# Designing a minibinder against a TetR family transcriptional regulator

The target is a TetR family transcriptional regulator from Actinomycetes, and the binder is a 64-residue minibinder.

Target sequence: MPVYDAQATRRRLLEAAVIEFARYGLAGARVERIGEAAESNKAQIYHYFGSKTRLFDAACEQAILRMEAEVPFDPGDLPGYAGRLVRLHERQPEIMRLCTWQRLERGGGQTNPAGVAFARARIDAIARAQKNGDLPAHFHPGFLLGLVLHLATGWVSVSPEFQAAIDVPGSEERARHVQDAVRILLAAPSPA

Starting design: KTLAEDLAPLTPEERIALLKKYLKMPPEEWPQSVKDIMVDNPGATPKDMKQLFGLKIAEAKAEL

This is the structural model for those sequences.
């Protein structure tokens, strides 16, 4: 009973934290709002996570795990994978917002180990697929992953000015453009 | 050192005794590991820390 309640409380706190940090970042987030939203309190946050900063790191890890669960990485179909990521970021904007806050606030050597391990595993999977002939090898595996991820976030990362200047395509068309861009990327001629 | 690292080598009985001692202390006398939580979390108050001690006491009692 207490163990079961503890896991439920921890889960509620983490879920509330994802929303708060996505909206306000690490610096702007308030543990009071997180505690209230989770039907809990600050002491429970310190108990389960240790600090606001560690809670932020846990929230970023949860966003990574949710992204993988919703859209499993597929080196055998990078265009399709990218298109599915476009749709995910439209449904769950907090994931991309957390990634952005991590980059802006924690850059310069303050890395999340779960995020590093996640990136490494995907880079290794691409490298294996390239070695086996299942993916083109004209990009280093890390660069290919980086390009795919950047293309998949393109429509949610553009400035408000750019969005005001264009007639933004519908959801399915946005995903298709990204899929087509990845296909072009994979089909590019080998450099000399 | 963190509070978790201070408590880790202790038995549940020892953790309970130590945390009850912290509950009776003035906050300015708390160990640096507890004070560091408040430094790292500017909104944390002595009341929050006392609630934290109570939670860890309950956790240690469940291990008995």
């Amino acid at each position: 009973m207490p163990v079961y309640d503890a896991q439920a409380t921890r889960r509620r706190l983490l879920e509330a934290a994802v929303i708060e940090f996505a909206r306000y970042g690490l610096a702007g987030a308030r543990v009071e709002r997180i505690g209230e939203a989770a039907e809990s309190n600050k002491a429970q946050i310190y108990h389960y996570f240790g600090s606001k900063t560690r809670l932020f790191d846990a929230a970023c890890e949860q966003a990574i795990l949710r992204m993988e669960a919703e859209v499993p990485f597929d080196p055998g179909d990078l265009p399709g994978y990218a298109g599915r990521l476009v749709r995910l970021h439209e449904r769950q904007p907090e994931i991309m917002r957390l990634c952005t806050w991590q980059r802006l606030e924690r850059g310069g050597g303050q890395t999340n180990p779960a995020g590093v391990a996640f990136a490494r595993a995907r880079i290794d999977a691409i490298a294996r697929a390239q070695k086996n002939g299942d993916l083109p090898a004209h990009f280093h595996p890390g660069f290919l992953l980086g390009l795919v991820l950047h293309l998949a976030t393109g429509w949610v990362s553009v400035s408000p000015e750019f969005q005001a200047a264009i007639d933004v395509p519908g959801s399915e068309e946005r995903a298709r453009h990204v899929q087509d861009a990845v296909r072009i990327l994979l089909a590019a001629p080998s450099p000399a | 050192k963190t509070l978790a690292e201070d408590l880790a080598p202790l038995t549940p009985e020892e953790r309970i005794a130590l945390l009850k001692k912290y509950l009776k202390m003035p906050p300015e006398e708390w160990p640096q590991s507890v004070k560091d939580i408040m430094v790292d979390n500017p909104g944390a108050t002595p009341k929050d820390m006392k609630q934290l001690f109570g939670l860890k006491i309950a956790e240690a009692k469940a291990e008995l």

No binding was measured for anything described here: the structures and the effects of every substitution are computed predictions.

## 1. K56P

The first mutant carried K56P, in helix 4 of the binder. Predicted binding was much weaker than for the starting design, which therefore remained the parent.

In the parent, K56 made only marginal contact with the target's H47. With proline in its place, the model could not settle the binder on the target with any confidence, so there are no new contacts to interpret. The likely reason lies in the binder itself: proline is a poor fit within most helices, and this change may have disturbed helix 4, which also carries D48, M49, L52 and L55 to the target.

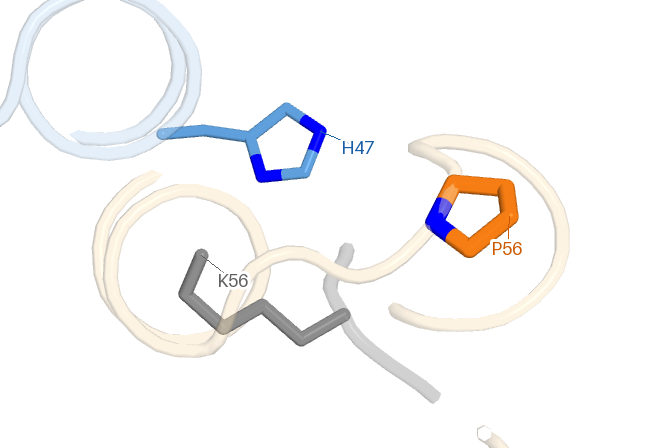
Close-up of K56P laid onto the parent's pose, with the old side chain in gray, the new one in orange and the target's H47 in blue. The close-ups each come from a single predicted structure, whose polar contacts are dashed; the description keeps to bonds found in a majority of the models.

## 2. D36N

Next came D36N, in helix 3 of the binder. The substitution was predicted to be beneficial, by a plain margin, and the mutant became the new parent, with N36 carried forward.

The contacts do not explain this gain. D36 had no steady contact with the target, and neither did N36. The change removes a negative charge while keeping a polar side chain of similar size, but nothing in the modelled interface shows how that would help. It is best treated as a useful predicted effect of unknown origin.

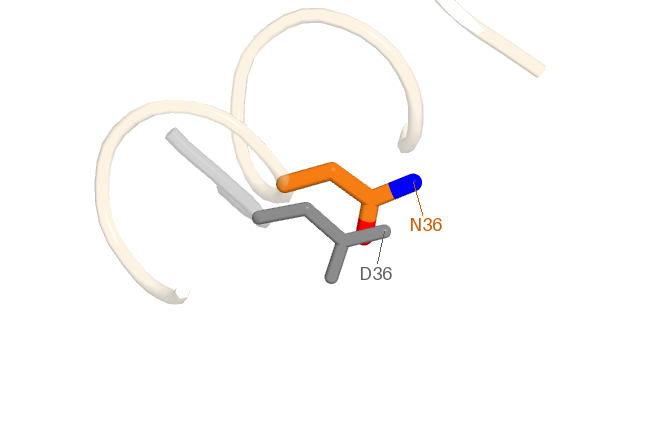
Close-up of D36N, where no target residue is close enough to be drawn.

## 3. K1S

The third mutant tested K1S, at the very start of the binder chain, in a loop. The predicted effect was neutral, and the parent was kept with K1 in place.

Neither the lysine nor the serine made a steady contact with the target. Swapping a long, charged side chain for a small, polar one therefore took nothing visible from the interface and added nothing to it, which agrees with the flat outcome.

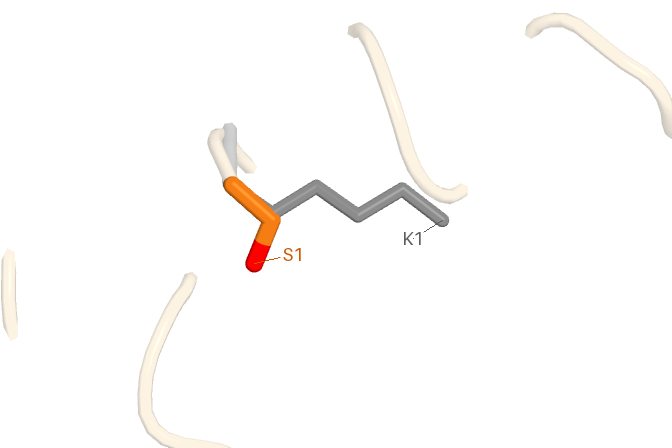
Close-up of K1S, where no target residue is close enough to be drawn.

## 4. L55T

This substitution, L55T, was in helix 4 of the binder. It was predicted to weaken binding severely, and the parent stayed as it was.

L55 was in contact with three target residues, A43, Q44 and H47, making it one of the broader nonpolar contacts in the interface. Threonine is smaller and partly polar. The mutant had no reliable predicted pose, so its own contacts cannot be read, but the loss of nonpolar bulk at this spot is a reasonable explanation.

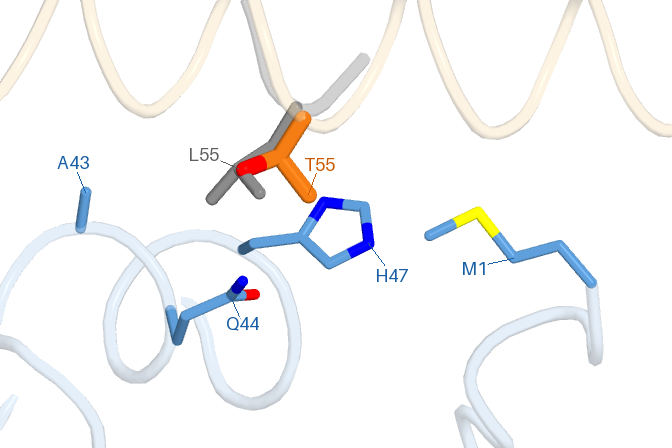
Close-up of L55T, with the target's M1, A43, Q44 and H47 drawn.

## 5. K56E

Position 56 in helix 4 was changed again, this time by K56E. Predicted binding fell sharply, and K56 was retained in the parent.

In this parent, the K56 side chain was modelled with a hydrogen bond to the target's H47. Glutamate reverses the charge, and the model again failed to give a dependable pose. Glutamate can also form hydrogen bonds, so polarity alone was evidently not enough. The reversed charge may be what this position tolerates badly, although without a trustworthy pose that remains an inference.

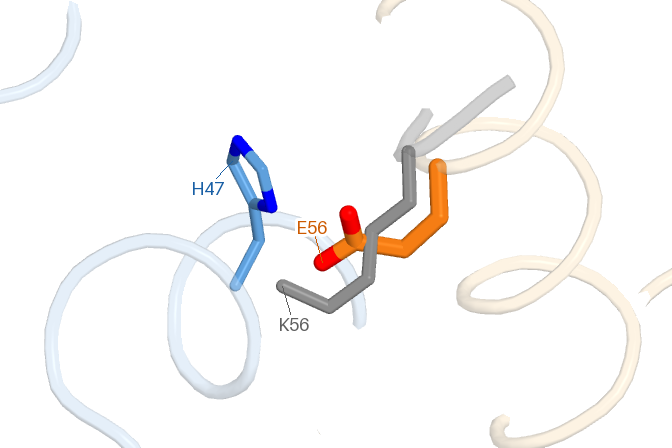
Close-up of K56E, with the target's H47 drawn.

## 6. K56H

A third replacement at the same helix 4 position was K56H. It was predicted to be deleterious, though less drastically than proline or glutamate, and the parent was unchanged.

The hydrogen bond between K56 and the target's H47 disappeared, and H56 only grazed that residue. Nearby, the binder's E59 took up a hydrogen bond to H47 and lay against it, while L52 lost its contact with the target's Y46. The gain at E59 did not make up for the rest in the prediction. One plausible reason is that histidine, shorter than lysine, reached H47 less well here.

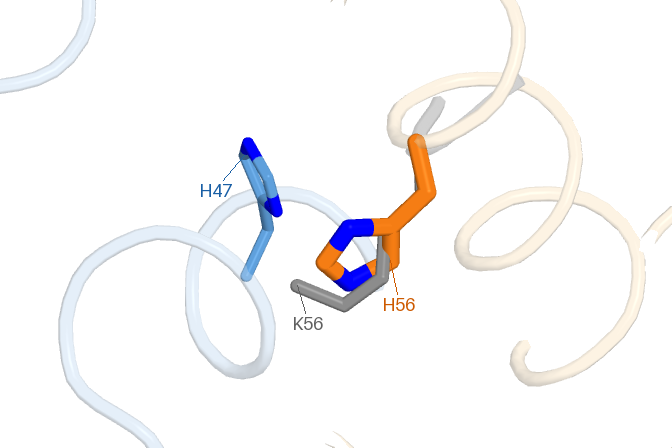
Close-up of K56H, with the target's H47 drawn.

## 7. E59D

E59D shortened an acidic side chain further along helix 4 of the binder. The substitution was predicted to diminish binding by a large margin, and E59 stayed in the parent.

This outcome is larger than the parent's contacts would suggest, since E59 only skimmed the target's H47. Aspartate keeps the negative charge but is shorter, so reach may matter at this position. The mutant's pose was too uncertain to show what changed, and the size of the effect remains unexplained.

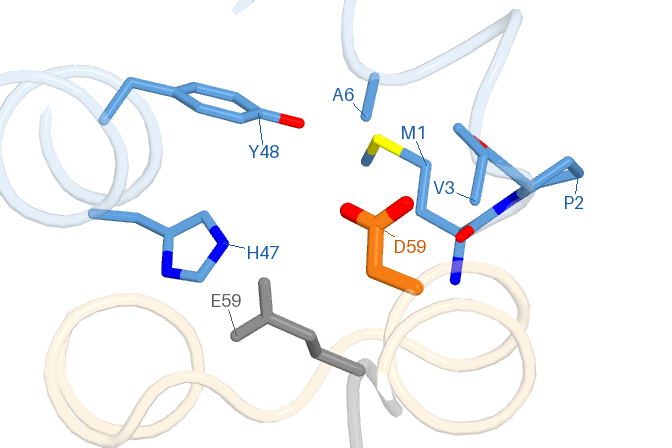
Close-up of E59D laid onto the parent's pose, with the target's M1, P2, V3, A6, H47 and Y48 drawn.

## 8. D48E

The reverse kind of change, a longer acid for a shorter one, was made by D48E in helix 4. Predicted binding was weaker, by a plain margin, and the parent kept D48.

D48 formed a salt bridge with the target's K42 and rested against it. E48 was modelled with the same salt bridge and the same contact, so the listed contacts do not account for the loss. The extra length of glutamate may suit this spot less well, but the case shows that preserving a charge pair does not guarantee preserving predicted affinity.

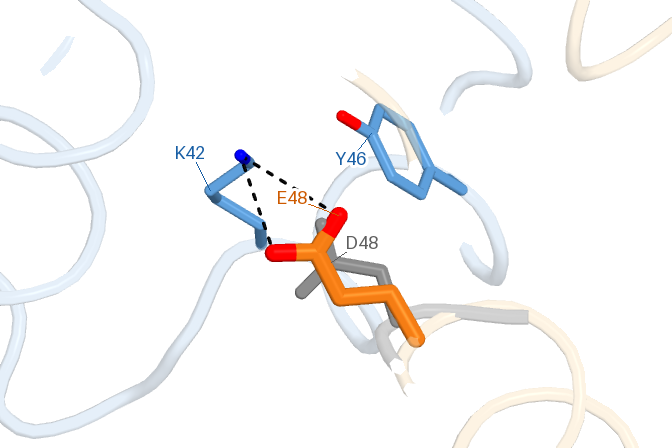
Close-up of D48E, with the target's K42 and Y46 drawn.

## 9. N41D

N41D replaced a neutral side chain with an acidic one of almost the same size, in the loop after helix 3 of the binder. The substitution was predicted to boost binding strongly. The mutant became the parent, now carrying both N36 and D41.

N41 had touched the target's Y46 and S51, and its side chain had hydrogen-bonded to the backbone of K52. D41 instead hydrogen-bonded to Y46 and lay against both Y46 and K52. The neighboring binder residues also came into play: I37 gained contact with Y46, while D40 touched S51 and used its side chain to hydrogen-bond to the backbone of K52. A negative charge beside the positively charged K52 is a likely contributor, along with the wider set of contacts.

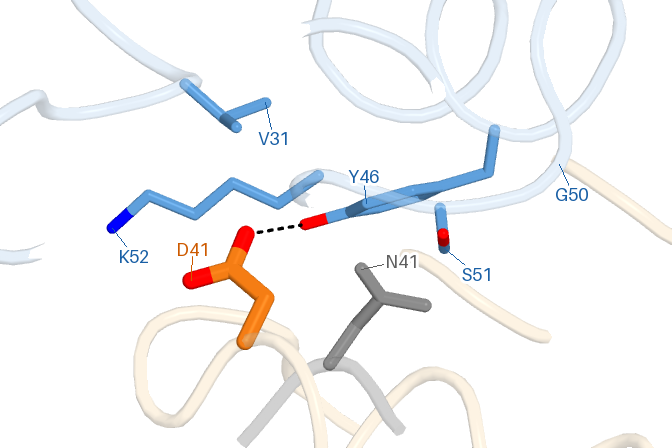
Close-up of N41D, with the target's V31, Y46, G50, S51 and K52 drawn.

## 10. D41K

The same loop position was then given the opposite charge, by D41K. Predicted binding was far weaker, and D41 remained in the parent.

In the parent, D41 made a hydrogen bond to the target's Y46 and lay against Y46 and K52. The lysine mutant could not be placed with confidence, so no replacement contacts can be described. Lysine would bring a positive charge toward the target's own K52, and repulsion between like charges is the simplest explanation.

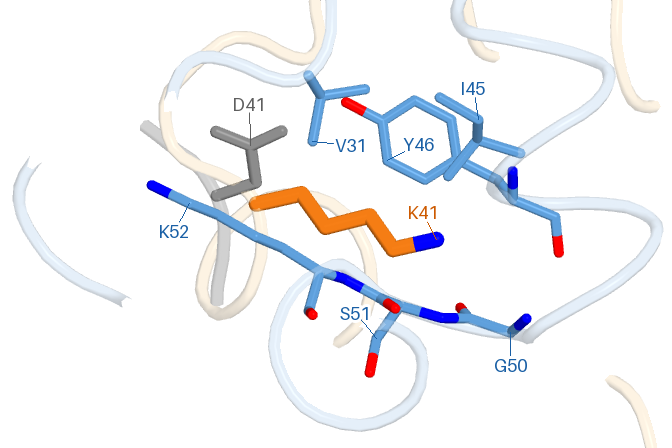
Close-up of D41K laid onto the parent's pose, with the target's V31, I45, Y46, G50, S51 and K52 drawn.

## 11. L55K

L55K returned to the nonpolar position in helix 4. The predicted effect was negative, by a plain margin, and the leucine was kept.

L55 touched the target's A43, Q44 and H47, whereas K55 kept only the contact with Q44. Lysine is long enough to reach the surface, but its charged end is poorly suited to replacing a compact nonpolar side chain. Together with L55T, this mutant suggests that the position needs nonpolar character as well as size.

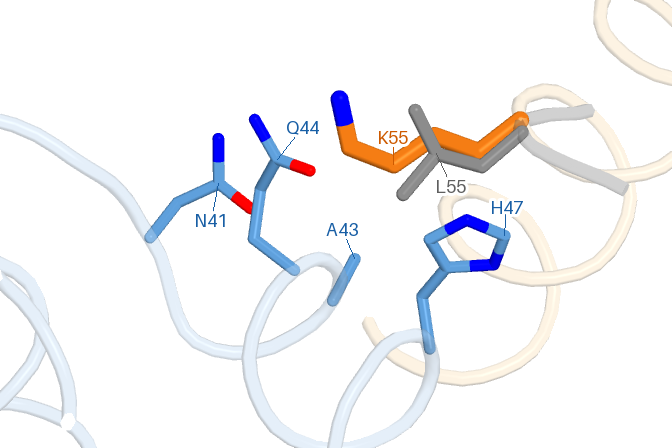
Close-up of L55K, with the target's N41, A43, Q44 and H47 drawn.

## 12. D40Y

At the end of helix 3 in the binder, D40Y exchanged a small acid for a large aromatic residue. It was predicted to be strongly deleterious, and the parent kept D40.

D40 was well engaged in the parent. Its side chain hydrogen-bonded to the backbone of the target's K52 and T53 and to the side chain of T53, and it also rested against S51 and T53. Y40 retained no more than a glancing contact with K52. Tyrosine is much bulkier and lacks the acid's negative charge, so it probably could not take over the compact polar role of D40.

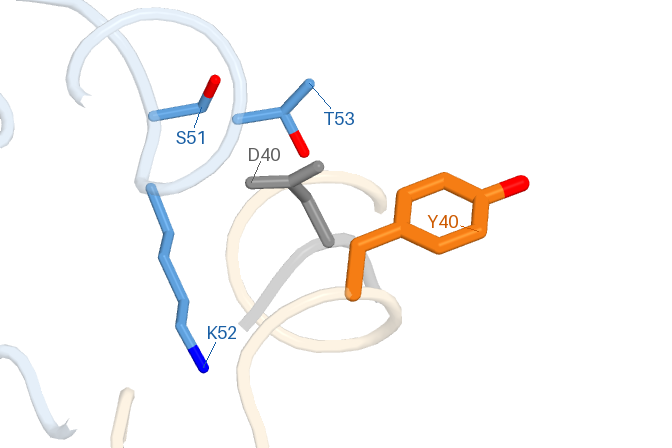
Close-up of D40Y, with the target's S51, K52 and T53 drawn.

## 13. A44T

A44T enlarged a small side chain in the binder's loop before helix 4. Predicted binding was much weaker, and A44 was retained.

Judged by its own contacts, the new residue looked promising: T44 still lay against the target's Y46 and added a hydrogen bond to it. Elsewhere, however, D40 lost its contact with the target's S51. Threonine's extra bulk may have shifted the fit of the neighboring loop, though that single lost contact hardly explains so large a drop. An added hydrogen bond was not enough to give a better prediction.

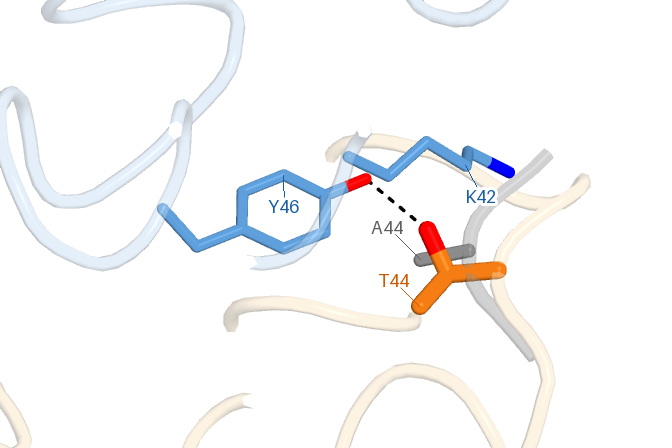
Close-up of A44T, with the target's K42 and Y46 drawn.

## 14. D41S

D41S put a small, uncharged polar residue into the loop after helix 3. The substitution was predicted to weaken binding greatly, so D41 stayed.

S41 still touched the target's Y46 and gained a side-chain hydrogen bond to the backbone of K52, but the hydrogen bond to Y46 and the contact with K52 were gone. The adjacent D40 also lost its contact with S51 and its side-chain hydrogen bonds to the backbone of K52 and T53, gaining only a hydrogen bond from its own backbone to T53. Since the uncharged N41 had also bonded to the K52 backbone and was predicted to be weaker than D41, the acid's negative charge is probably important here.

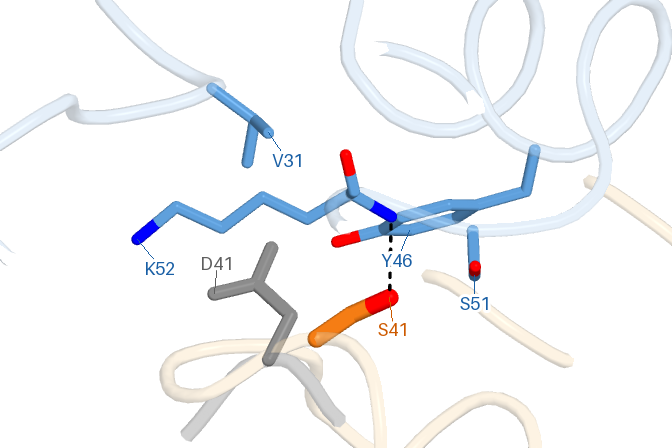
Close-up of D41S, with the target's V31, Y46, S51 and K52 drawn.

## 15. K56H

K56H was made once more in helix 4, now in the parent carrying D41. This time the predicted effect was neutral, and the parent kept K56.

The lysine's hydrogen bond to the target's H47 gave way to contact between H56 and the same residue. E59 exchanged its contact with H47 for a hydrogen bond to it, and the binder's T2 came to rest against the target's R54, while D40 lost its contact with S51. These gains and losses may roughly cancel. The substitution had been predicted to be harmful before N41D, so its effect seems to depend on the surrounding interface.

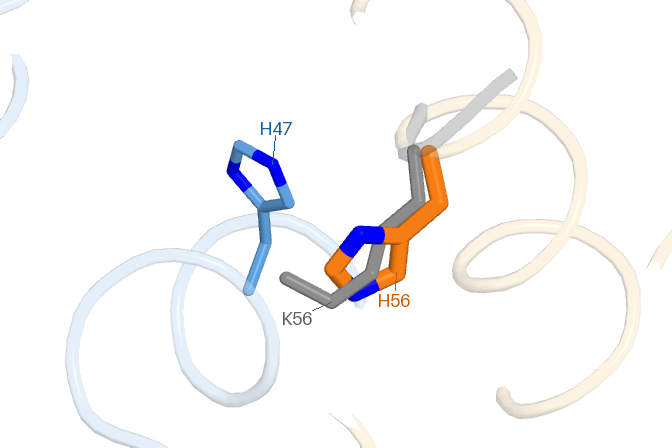
Close-up of K56H in the parent carrying D41, with the target's H47 drawn.

## The best design

The best design is the parent that came out of N41D. It differs from the starting design by D36N and N41D, and its predicted binding is far stronger.

Final design: KTLAEDLAPLTPEERIALLKKYLKMPPEEWPQSVKNIMVDDPGATPKDMKQLFGLKIAEAKAEL

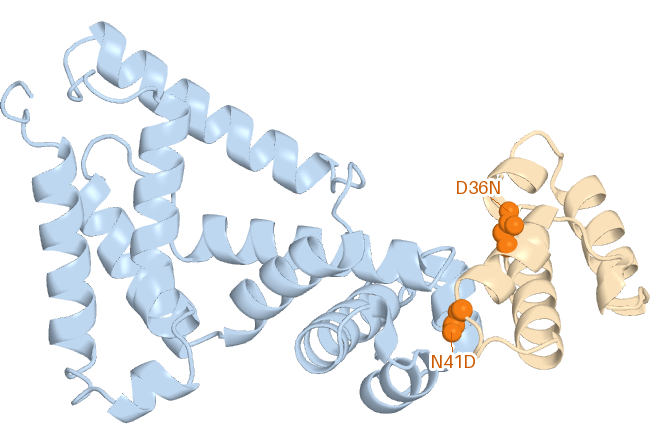
The whole final complex, with the target in pale blue, the binder in pale orange and the side chains that differ from the starting design shown as orange spheres.

## What this target wants from a binder

The predictions favor a binder that surrounds the target's Y46 and H47 with nonpolar contacts and places acidic side chains near K42, K52 and T53.

Position 41 calls for aspartate. Asparagine, serine and lysine were all predicted to be weaker there, even though the first two could hydrogen-bond to the K52 backbone. Position 40 also favors a compact acid that can bond to K52 and T53; a bulky tyrosine was predicted to do badly. At position 48, aspartate is preferred to glutamate, despite the same salt bridge with K42.

Position 55 needs a nonpolar side chain of leucine's size against A43, Q44 and H47. Small polar and long charged replacements were both predicted to cost binding. Position 44 favors a small residue beside Y46, and threonine's additional hydrogen bond did not rescue it. I37, M49 and L52 add nonpolar contacts with Y46, and G43 offers a backbone hydrogen bond to K42, but none of these four was substituted, so their importance is only inferred from the model.

Near H47, position 56 favors lysine. Histidine may be tolerated, depending on the rest of the interface, while proline and glutamate are best avoided. At position 59, glutamate was strongly preferred to aspartate. Away from the interface, D36N was predicted to help for reasons the contacts do not reveal, and K1S made little difference.

The broader lesson is to judge a substitution by the whole interface: keeping a salt bridge or adding a hydrogen bond did not, by itself, secure a better prediction.